# Side-chain swaps in a nanobody against a NIPSNAP protein

The starting design is a nanobody modelled against a NIPSNAP domain-containing protein from Flavobacteriaceae.

Target: MKKYFLLLVLLAAFTVKAQKTRTSPIYQLRIYEIFESNKKEFHERFRDHAMRIMKKYNFKIISIYESKSDKKTEFVYFLEWPNEVTMKKAWEDFRKDQEWIDIKKLYTEKYGDVLGNIEDRVLTKLDYSPN

Starting nanobody: QVQLQESGGGLVQTGGSLRLSCKASGRISSSYKMAWSRQAPGKQREFVASIRLKDDKTYYSGSVKGRFTVSRDNAKETVYLQMNDLKPEDSAVYYCAATARVENDWAGAQITYWGRGTQVTVSS

Predicted starting complex, target first:
Amino acid sequence: MKKYFLLLVLLAAFTVKAQKTRTSPIYQLRIYEIFESNKKEFHERFRDHAMRIMKKYNFKIISIYESKSDKKTEFVYFLEWPNEVTMKKAWEDFRKDQEWIDIKKLYTEKYGDVLGNIEDRVLTKLDYSPN
Amino acid sequence: QVQLQESGGGLVQTGGSLRLSCKASGRISSSYKMAWSRQAPGKQREFVASIRLKDDKTYYSGSVKGRFTVSRDNAKETVYLQMNDLKPEDSAVYYCAATARVENDWAGAQITYWGRGTQVTVSS
Repeated sequence: MKKYFLLLVLLAAFTVKAQKTRTSPIYQLRIYEIFESNKKEFHERFRDHAMRIMKKYNFKIISIYESKSDKKTEFVYFLEWPNEVTMKKAWEDFRKDQEWIDIKKLYTEKYGDVLGNIEDRVLTKLDYSPN
Repeated sequence: QVQLQESGGGLVQTGGSLRLSCKASGRISSSYKMAWSRQAPGKQREFVASIRLKDDKTYYSGSVKGRFTVSRDNAKETVYLQMNDLKPEDSAVYYCAATARVENDWAGAQITYWGRGTQVTVSS
């Protein structure tokens, strides 16, 4: 009786630890160089098309910013992902989406290039982050 | 890395023509696109024209379409901008750019390399 109780307690404790363990999310910082001459068309493409199609592939956009300096204007946004495998799969699927491919082609043909540099950084939130 | 050197800028009268050249050196083979941008005083840099290196497909801003032509000489690693029917509003520093994909590019990251620019001035 004492032997089986200890085994059951150890099994329950192991199960509770496994259930309480959760993957910490990872974050993705995207920095696009955009151009003042056609940034309206870039924003239209992102706001009205990219975001809708990204949602199809479970992108979670946290926040979107513009940064402007003397030399360049940058479009900056953050994504949240449950893990790196999910992130890479979602990007592969999004980039192969035929509607997205067609929209990018249409915008480039009508307005020229809307993007320059694209930076991508995978981030891990530090434990002292206030949020 | 990629180094870019523009040449062919100068002073020209309204209605005139200029041909800009951009010679690339370094790891240009990883680039998928080359482009021209320009910056006038007090304004941000704006897109002018680009050429996709895979198939030489070209793209233009609305303000230059029909007047400017981008082309390249792959053997010389040189991109050209033929500028015809020049107007005072075309006066700017013209920058050449090359865009390369980042290695293991699963998310579409890319690096754009910029030249130092060449001045184009169109007199009235």

Numbering runs sequentially along each chain, without an antibody scheme. The nanobody's CDR3 lies along target strand residues G116 to I118 and sets its W106 against target helix residues M87, K88 and W91. Nanobody K33 and S50 meet target loop residue D113, while nanobody Y59 rests on target T108 and E109.

Every structure and binding outcome here comes from computation, and nothing is measured. Each variant is compared with the working design, the best so far, and swaps are always in the nanobody.

## Y59H + Q110F

What do histidine in CDR2 and phenylalanine in CDR3 do?

Prediction: The modelled interaction gets much weaker, with no reliable placement. Tyrosine's fit against the target helix and glutamine's side-chain hydrogen bond to target G116 are both at stake, so neither swap can be blamed alone.

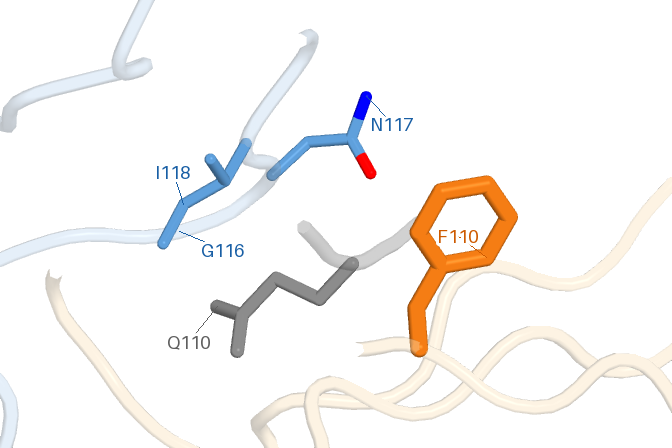
Q110F near target G116, N117 and I118, with the old side chain gray, the new one orange and target residues blue. Only one of the repeated predictions is pictured each time, with dashes for its possible hydrogen bonds; the description keeps to bonds found in a majority of the models.

## K33Q + Y59R

What if CDR1 loses a positive charge and CDR2 gains one?

Prediction: This is a far poorer predicted binder, without a dependable pose. Glutamine cannot reproduce lysine's salt bridge to target D113, and arginine lacks tyrosine's ring; either could matter.

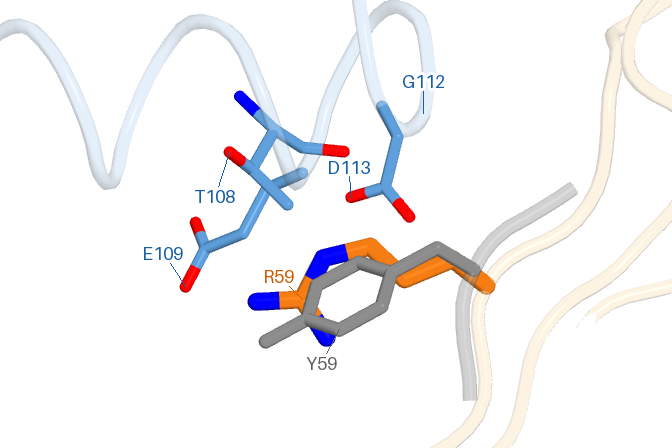
Y59R near target T108, E109, G112 and D113.

## T112V

How does replacing a CDR3 hydroxyl with a methyl fare?

Prediction: The modelled interaction gets stronger. Valine gives up threonine's side-chain hydrogen bond to target N117, keeps the backbone one, and nestles against target G116 and N117. Nonpolar contact seems to suit this spot. T112V enters the working design.

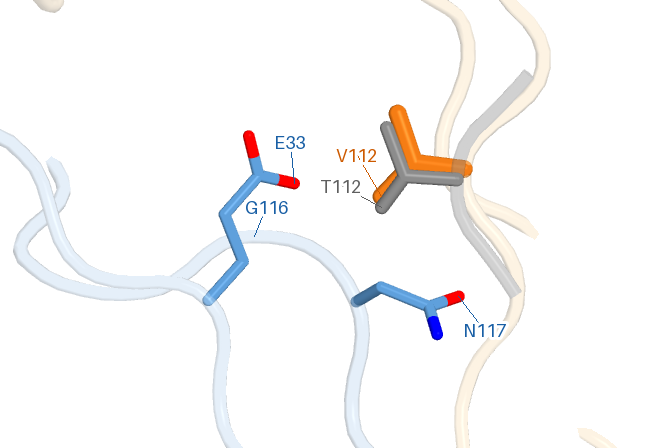
T112V near target E33, G116 and N117.

## S50F + Y59I

What follows from two hydrophobic swaps in CDR2?

Prediction: Predicted affinity falls. Phenylalanine loses serine's hydrogen bond to target D113 and finds no lasting partner. The nanobody shifts, leaving isoleucine against target K105 and E109.

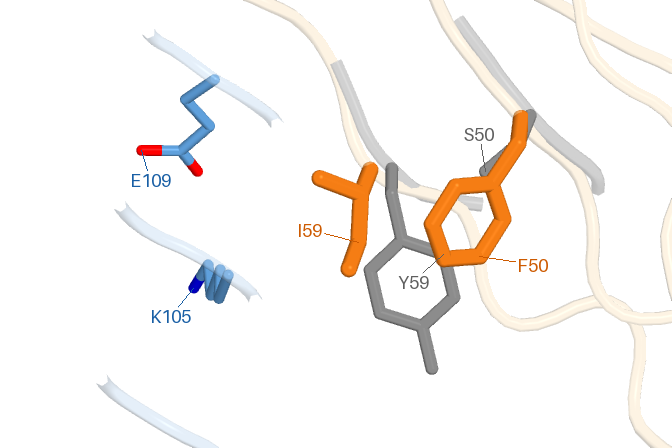
Y59I and S50F near target K105 and E109, with the old binder overlaid on the new pose.

## Q110V

What happens with a short, branched side chain here in CDR3?

Prediction: The variant is heavily disfavored by the calculation, and its position becomes uncertain. Glutamine hydrogen-bonds to the backbone of target G116 and lies against target I118. Valine probably lacks the necessary reach and polar tip.

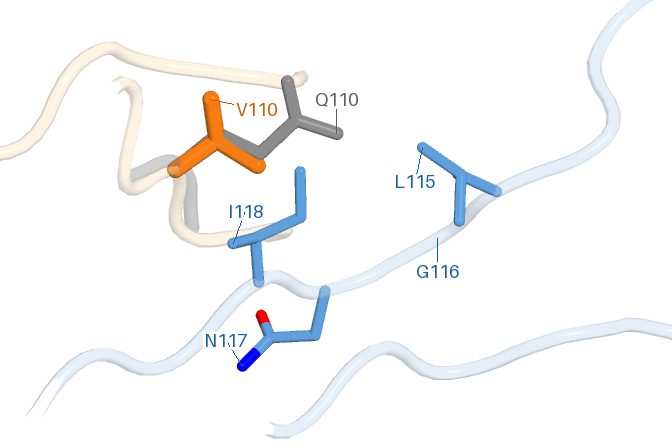
Q110V near target L115, G116, N117 and I118.

## A35D + I111L

How do an acid in CDR1 and leucine in CDR3 compare?

Prediction: They come out far behind in the prediction. Alanine only grazes target D113, but aspartate puts a like charge beside it, suggesting repulsion. Leucine, like isoleucine, just brushes target N117.

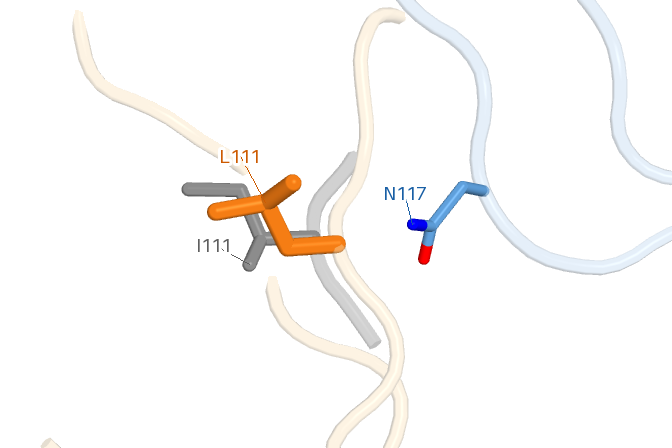
I111L near target N117.

## A35W + W106Y

What if CDR1 gains a tryptophan and CDR3 trades one for tyrosine?

Prediction: Predicted affinity rises. The new tryptophan reaches target F35, which alanine does not. Tyrosine keeps the contacts with target M87, K88 and W91, and adds hydrogen bonds to target Q28 and D120, whose polar ends suit its hydroxyl. Either swap may contribute, and both join the working design.

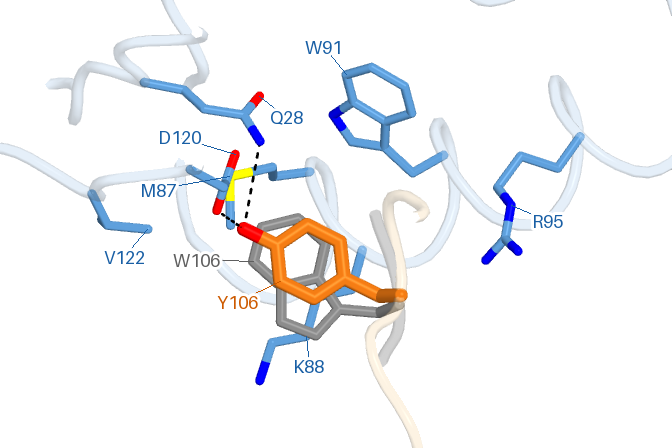
W106Y near target Q28, M87, K88, W91, R95, D120 and V122.

## Y59I + A109L

What do isoleucine in CDR2 and leucine in CDR3 bring?

Prediction: The modelled interaction weakens sharply. Isoleucine retains only target T108 from tyrosine's patch. Leucine extends beyond alanine to target E119 and D120, and nanobody Y106 loses its hydrogen bonds to target Q28 and D120, perhaps through crowding.

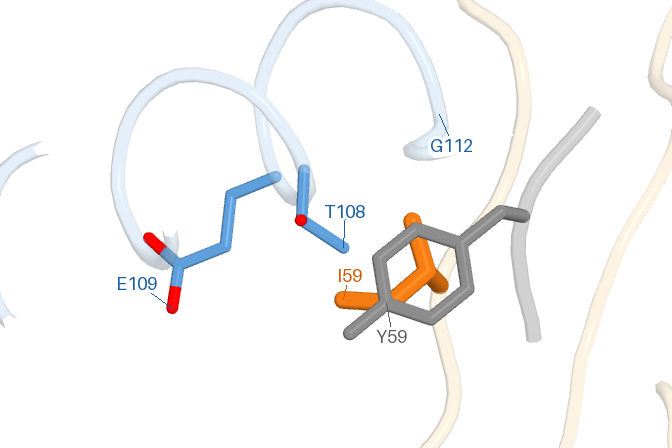
Y59I near target T108, E109 and G112.

## K33I + G108F

How does added hydrophobicity in CDR1 and CDR3 play out?

Prediction: The result is a poorer predicted binder. Isoleucine touches target D113 but cannot make lysine's hydrogen bond. Phenylalanine gains contact with target I118 and a backbone bond to target R30, yet the bonds from nanobody D105 to target R95 and nanobody Y106 to target Q28 disappear.

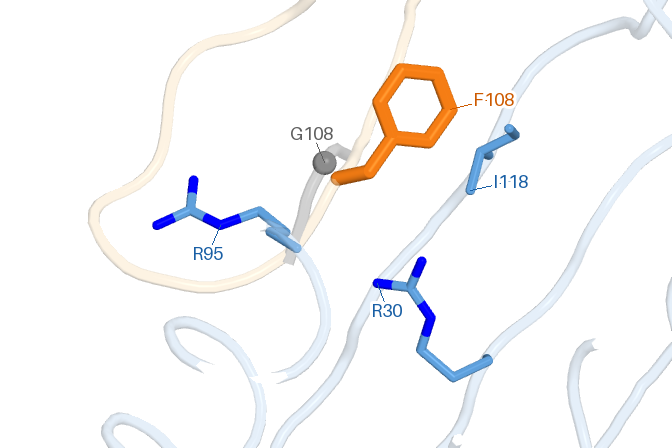
G108F near target R30, R95 and I118.

## K33Y + Y106E

What about tyrosine in CDR1 with glutamate in CDR3?

Prediction: Predicted affinity falls steeply. The pose moves, and the new tyrosine lacks lysine's bond to target D113. Glutamate lies against target R95 but abandons target M87, K88, W91, Q28 and D120, a pocket that appears to need a ring.

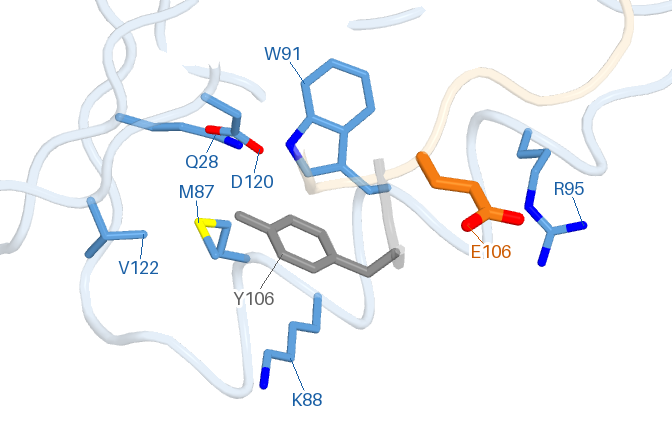
Y106E near target Q28, M87, K88, W91, R95, D120 and V122.

## Y32F

What does removing a CDR1 hydroxyl do?

Prediction: The calculation disfavors it. Neither ring holds a consistent contact with the target here, so the contacts leave the result unexplained.

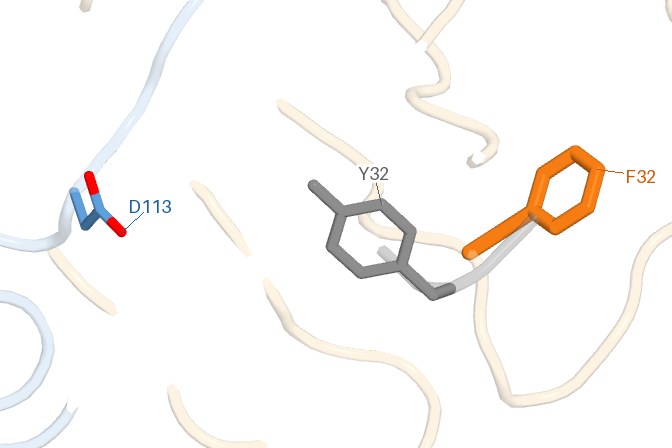
Y32F near target D113.

## Y59W + V112F

How do larger side chains fare in CDR2 and CDR3?

Prediction: The pair lands far behind in the prediction, with no trustworthy pose. Tryptophan may fit tyrosine's helix patch badly, or phenylalanine may be too bulky for valine's place beside target G116.

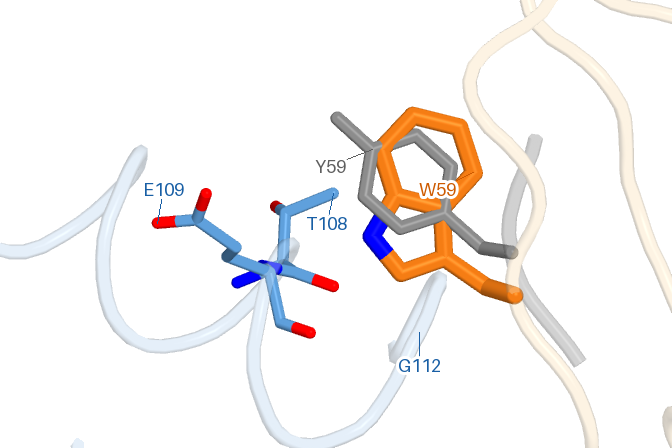
Y59W near target T108, E109 and G112.

## A109V + Q110K

What comes of two neighboring CDR3 swaps?

Prediction: The modelled interaction becomes much weaker. Lysine preserves the backbone pairing with target I118 but loses glutamine's hydrogen bonds to the backbone of target L115 and G116, suggesting that the amide matters. Valine, like alanine, makes only glancing contact.

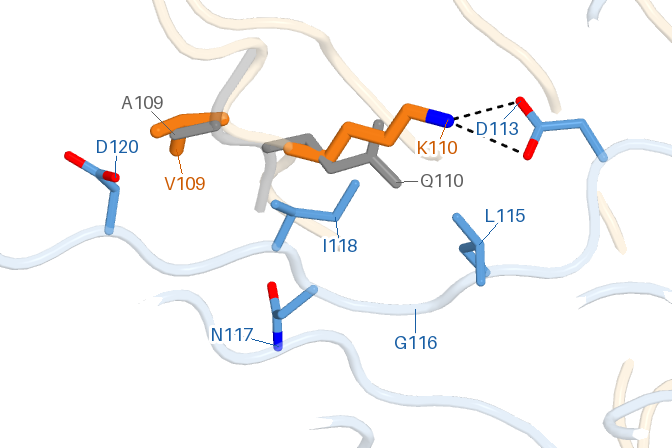
Q110K and A109V near target D113, L115, G116, N117, I118 and D120.

## K33R + D105V

What if CDR1 takes arginine and CDR3 drops an acid?

Prediction: Predicted affinity falls. Despite keeping the charge, arginine only skims target D113 and loses lysine's hydrogen bond. Valine loses aspartate's backbone bond to target R95.

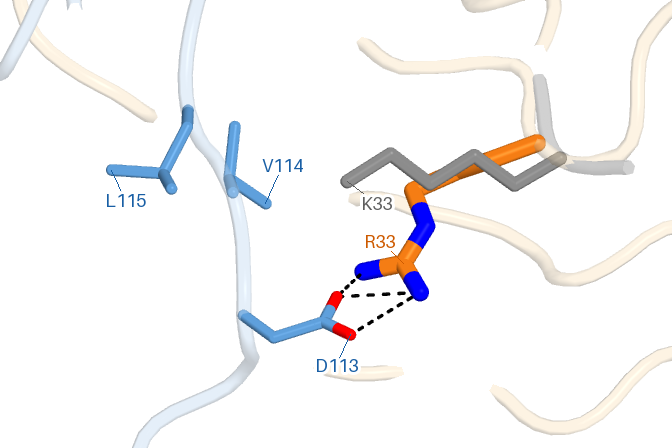
K33R near target D113, V114 and L115.

## Y59N + V112Y

What happens when CDR2 loses a tyrosine and CDR3 gains one?

Prediction: This variant is a much poorer predicted binder and cannot be placed reliably. Asparagine offers less surface to the target helix, while tyrosine may overfill valine's site beside target G116.

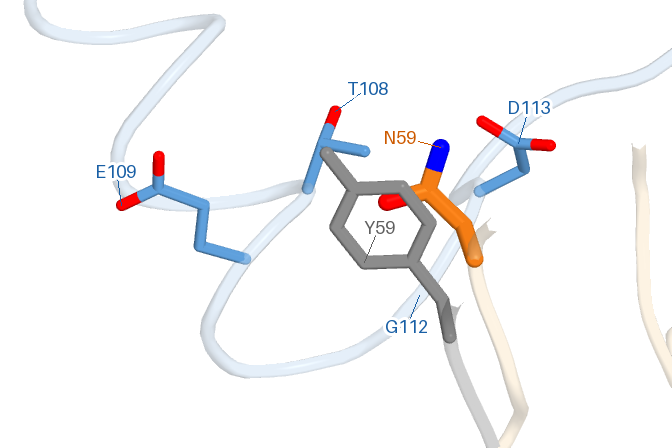
Y59N near target T108, E109, G112 and D113.

## S31V + D105S

How do valine in CDR1 and serine in CDR3 compare?

Prediction: They are favored by the calculation, though the contacts do not show why. Nanobody position 31 has no stable target contact before or after, and the new serine keeps aspartate's backbone bond to target R95. Both swaps enter the working design.

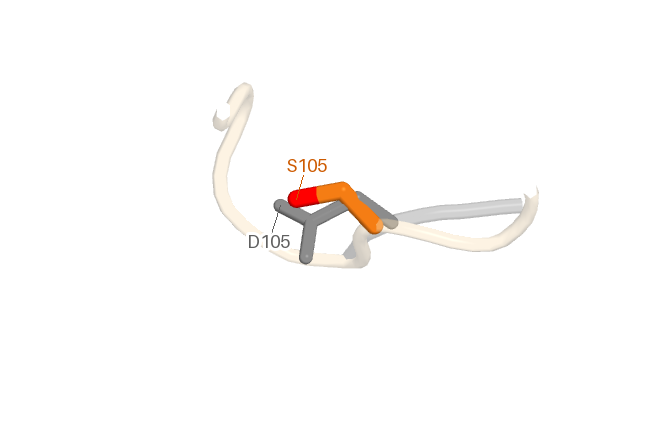
D105S, with no target residue close enough to draw.

## Q110N

What does shortening this CDR3 amide by one carbon do?

Prediction: The modelled interaction gets weaker. Asparagine still bonds to target G116 and adds a side-chain bond to the backbone of target I118, but nanobody Y32 loses a hydrogen bond it now makes to target D113. The shorter reach may subtly alter the fit.

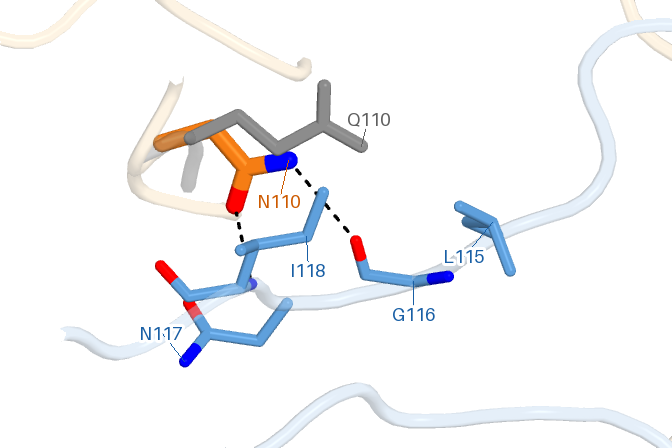
Q110N near target L115, G116, N117 and I118.

## The resulting design

The best design carries S31V + A35W + D105S + W106Y + T112V. It is a far better predicted binder than the start, with a confidently modelled interface.

Sequence: QVQLQESGGGLVQTGGSLRLSCKASGRISSVYKMWWSRQAPGKQREFVASIRLKDDKTYYSGSVKGRFTVSRDNAKETVYLQMNDLKPEDSAVYYCAATARVENSYAGAQIVYWGRGTQVTVSS

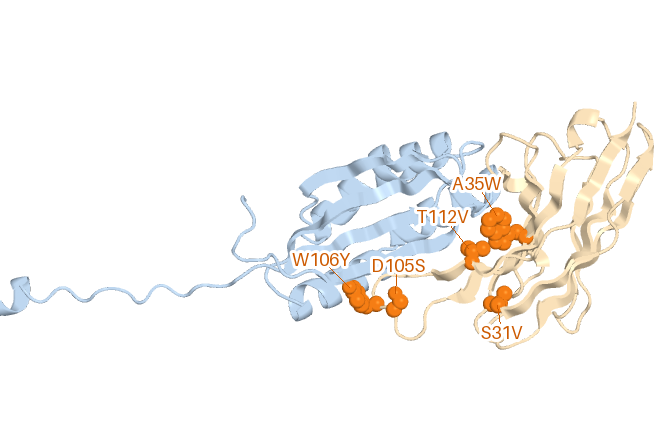
The final complex, with the target pale blue, the nanobody pale orange and side chains that differ from the start as orange spheres.

## What this target wants

Along the target's G116 to I118 strand, the predictions favor glutamine at nanobody position 110, for its amide and apparently its length, and small, nonpolar valine at 112. Single swaps support both choices, as well as keeping nanobody Y32.

The remaining preferences rest on paired swaps and are less certain. At nanobody position 106, the predictions favor tyrosine, its ring against target M87, K88 and W91 and its hydroxyl bonded to target Q28 and D120. They also favor nanobody W35 against target F35, nanobody K33 beside target D113, and nanobody Y59 across target T108 and E109.

Predicted affinity falls in variants that put an acid near target D113 or at nanobody position 106, replace nanobody K33 or Y59, or add bulk at nanobody positions 108, 109 or 112.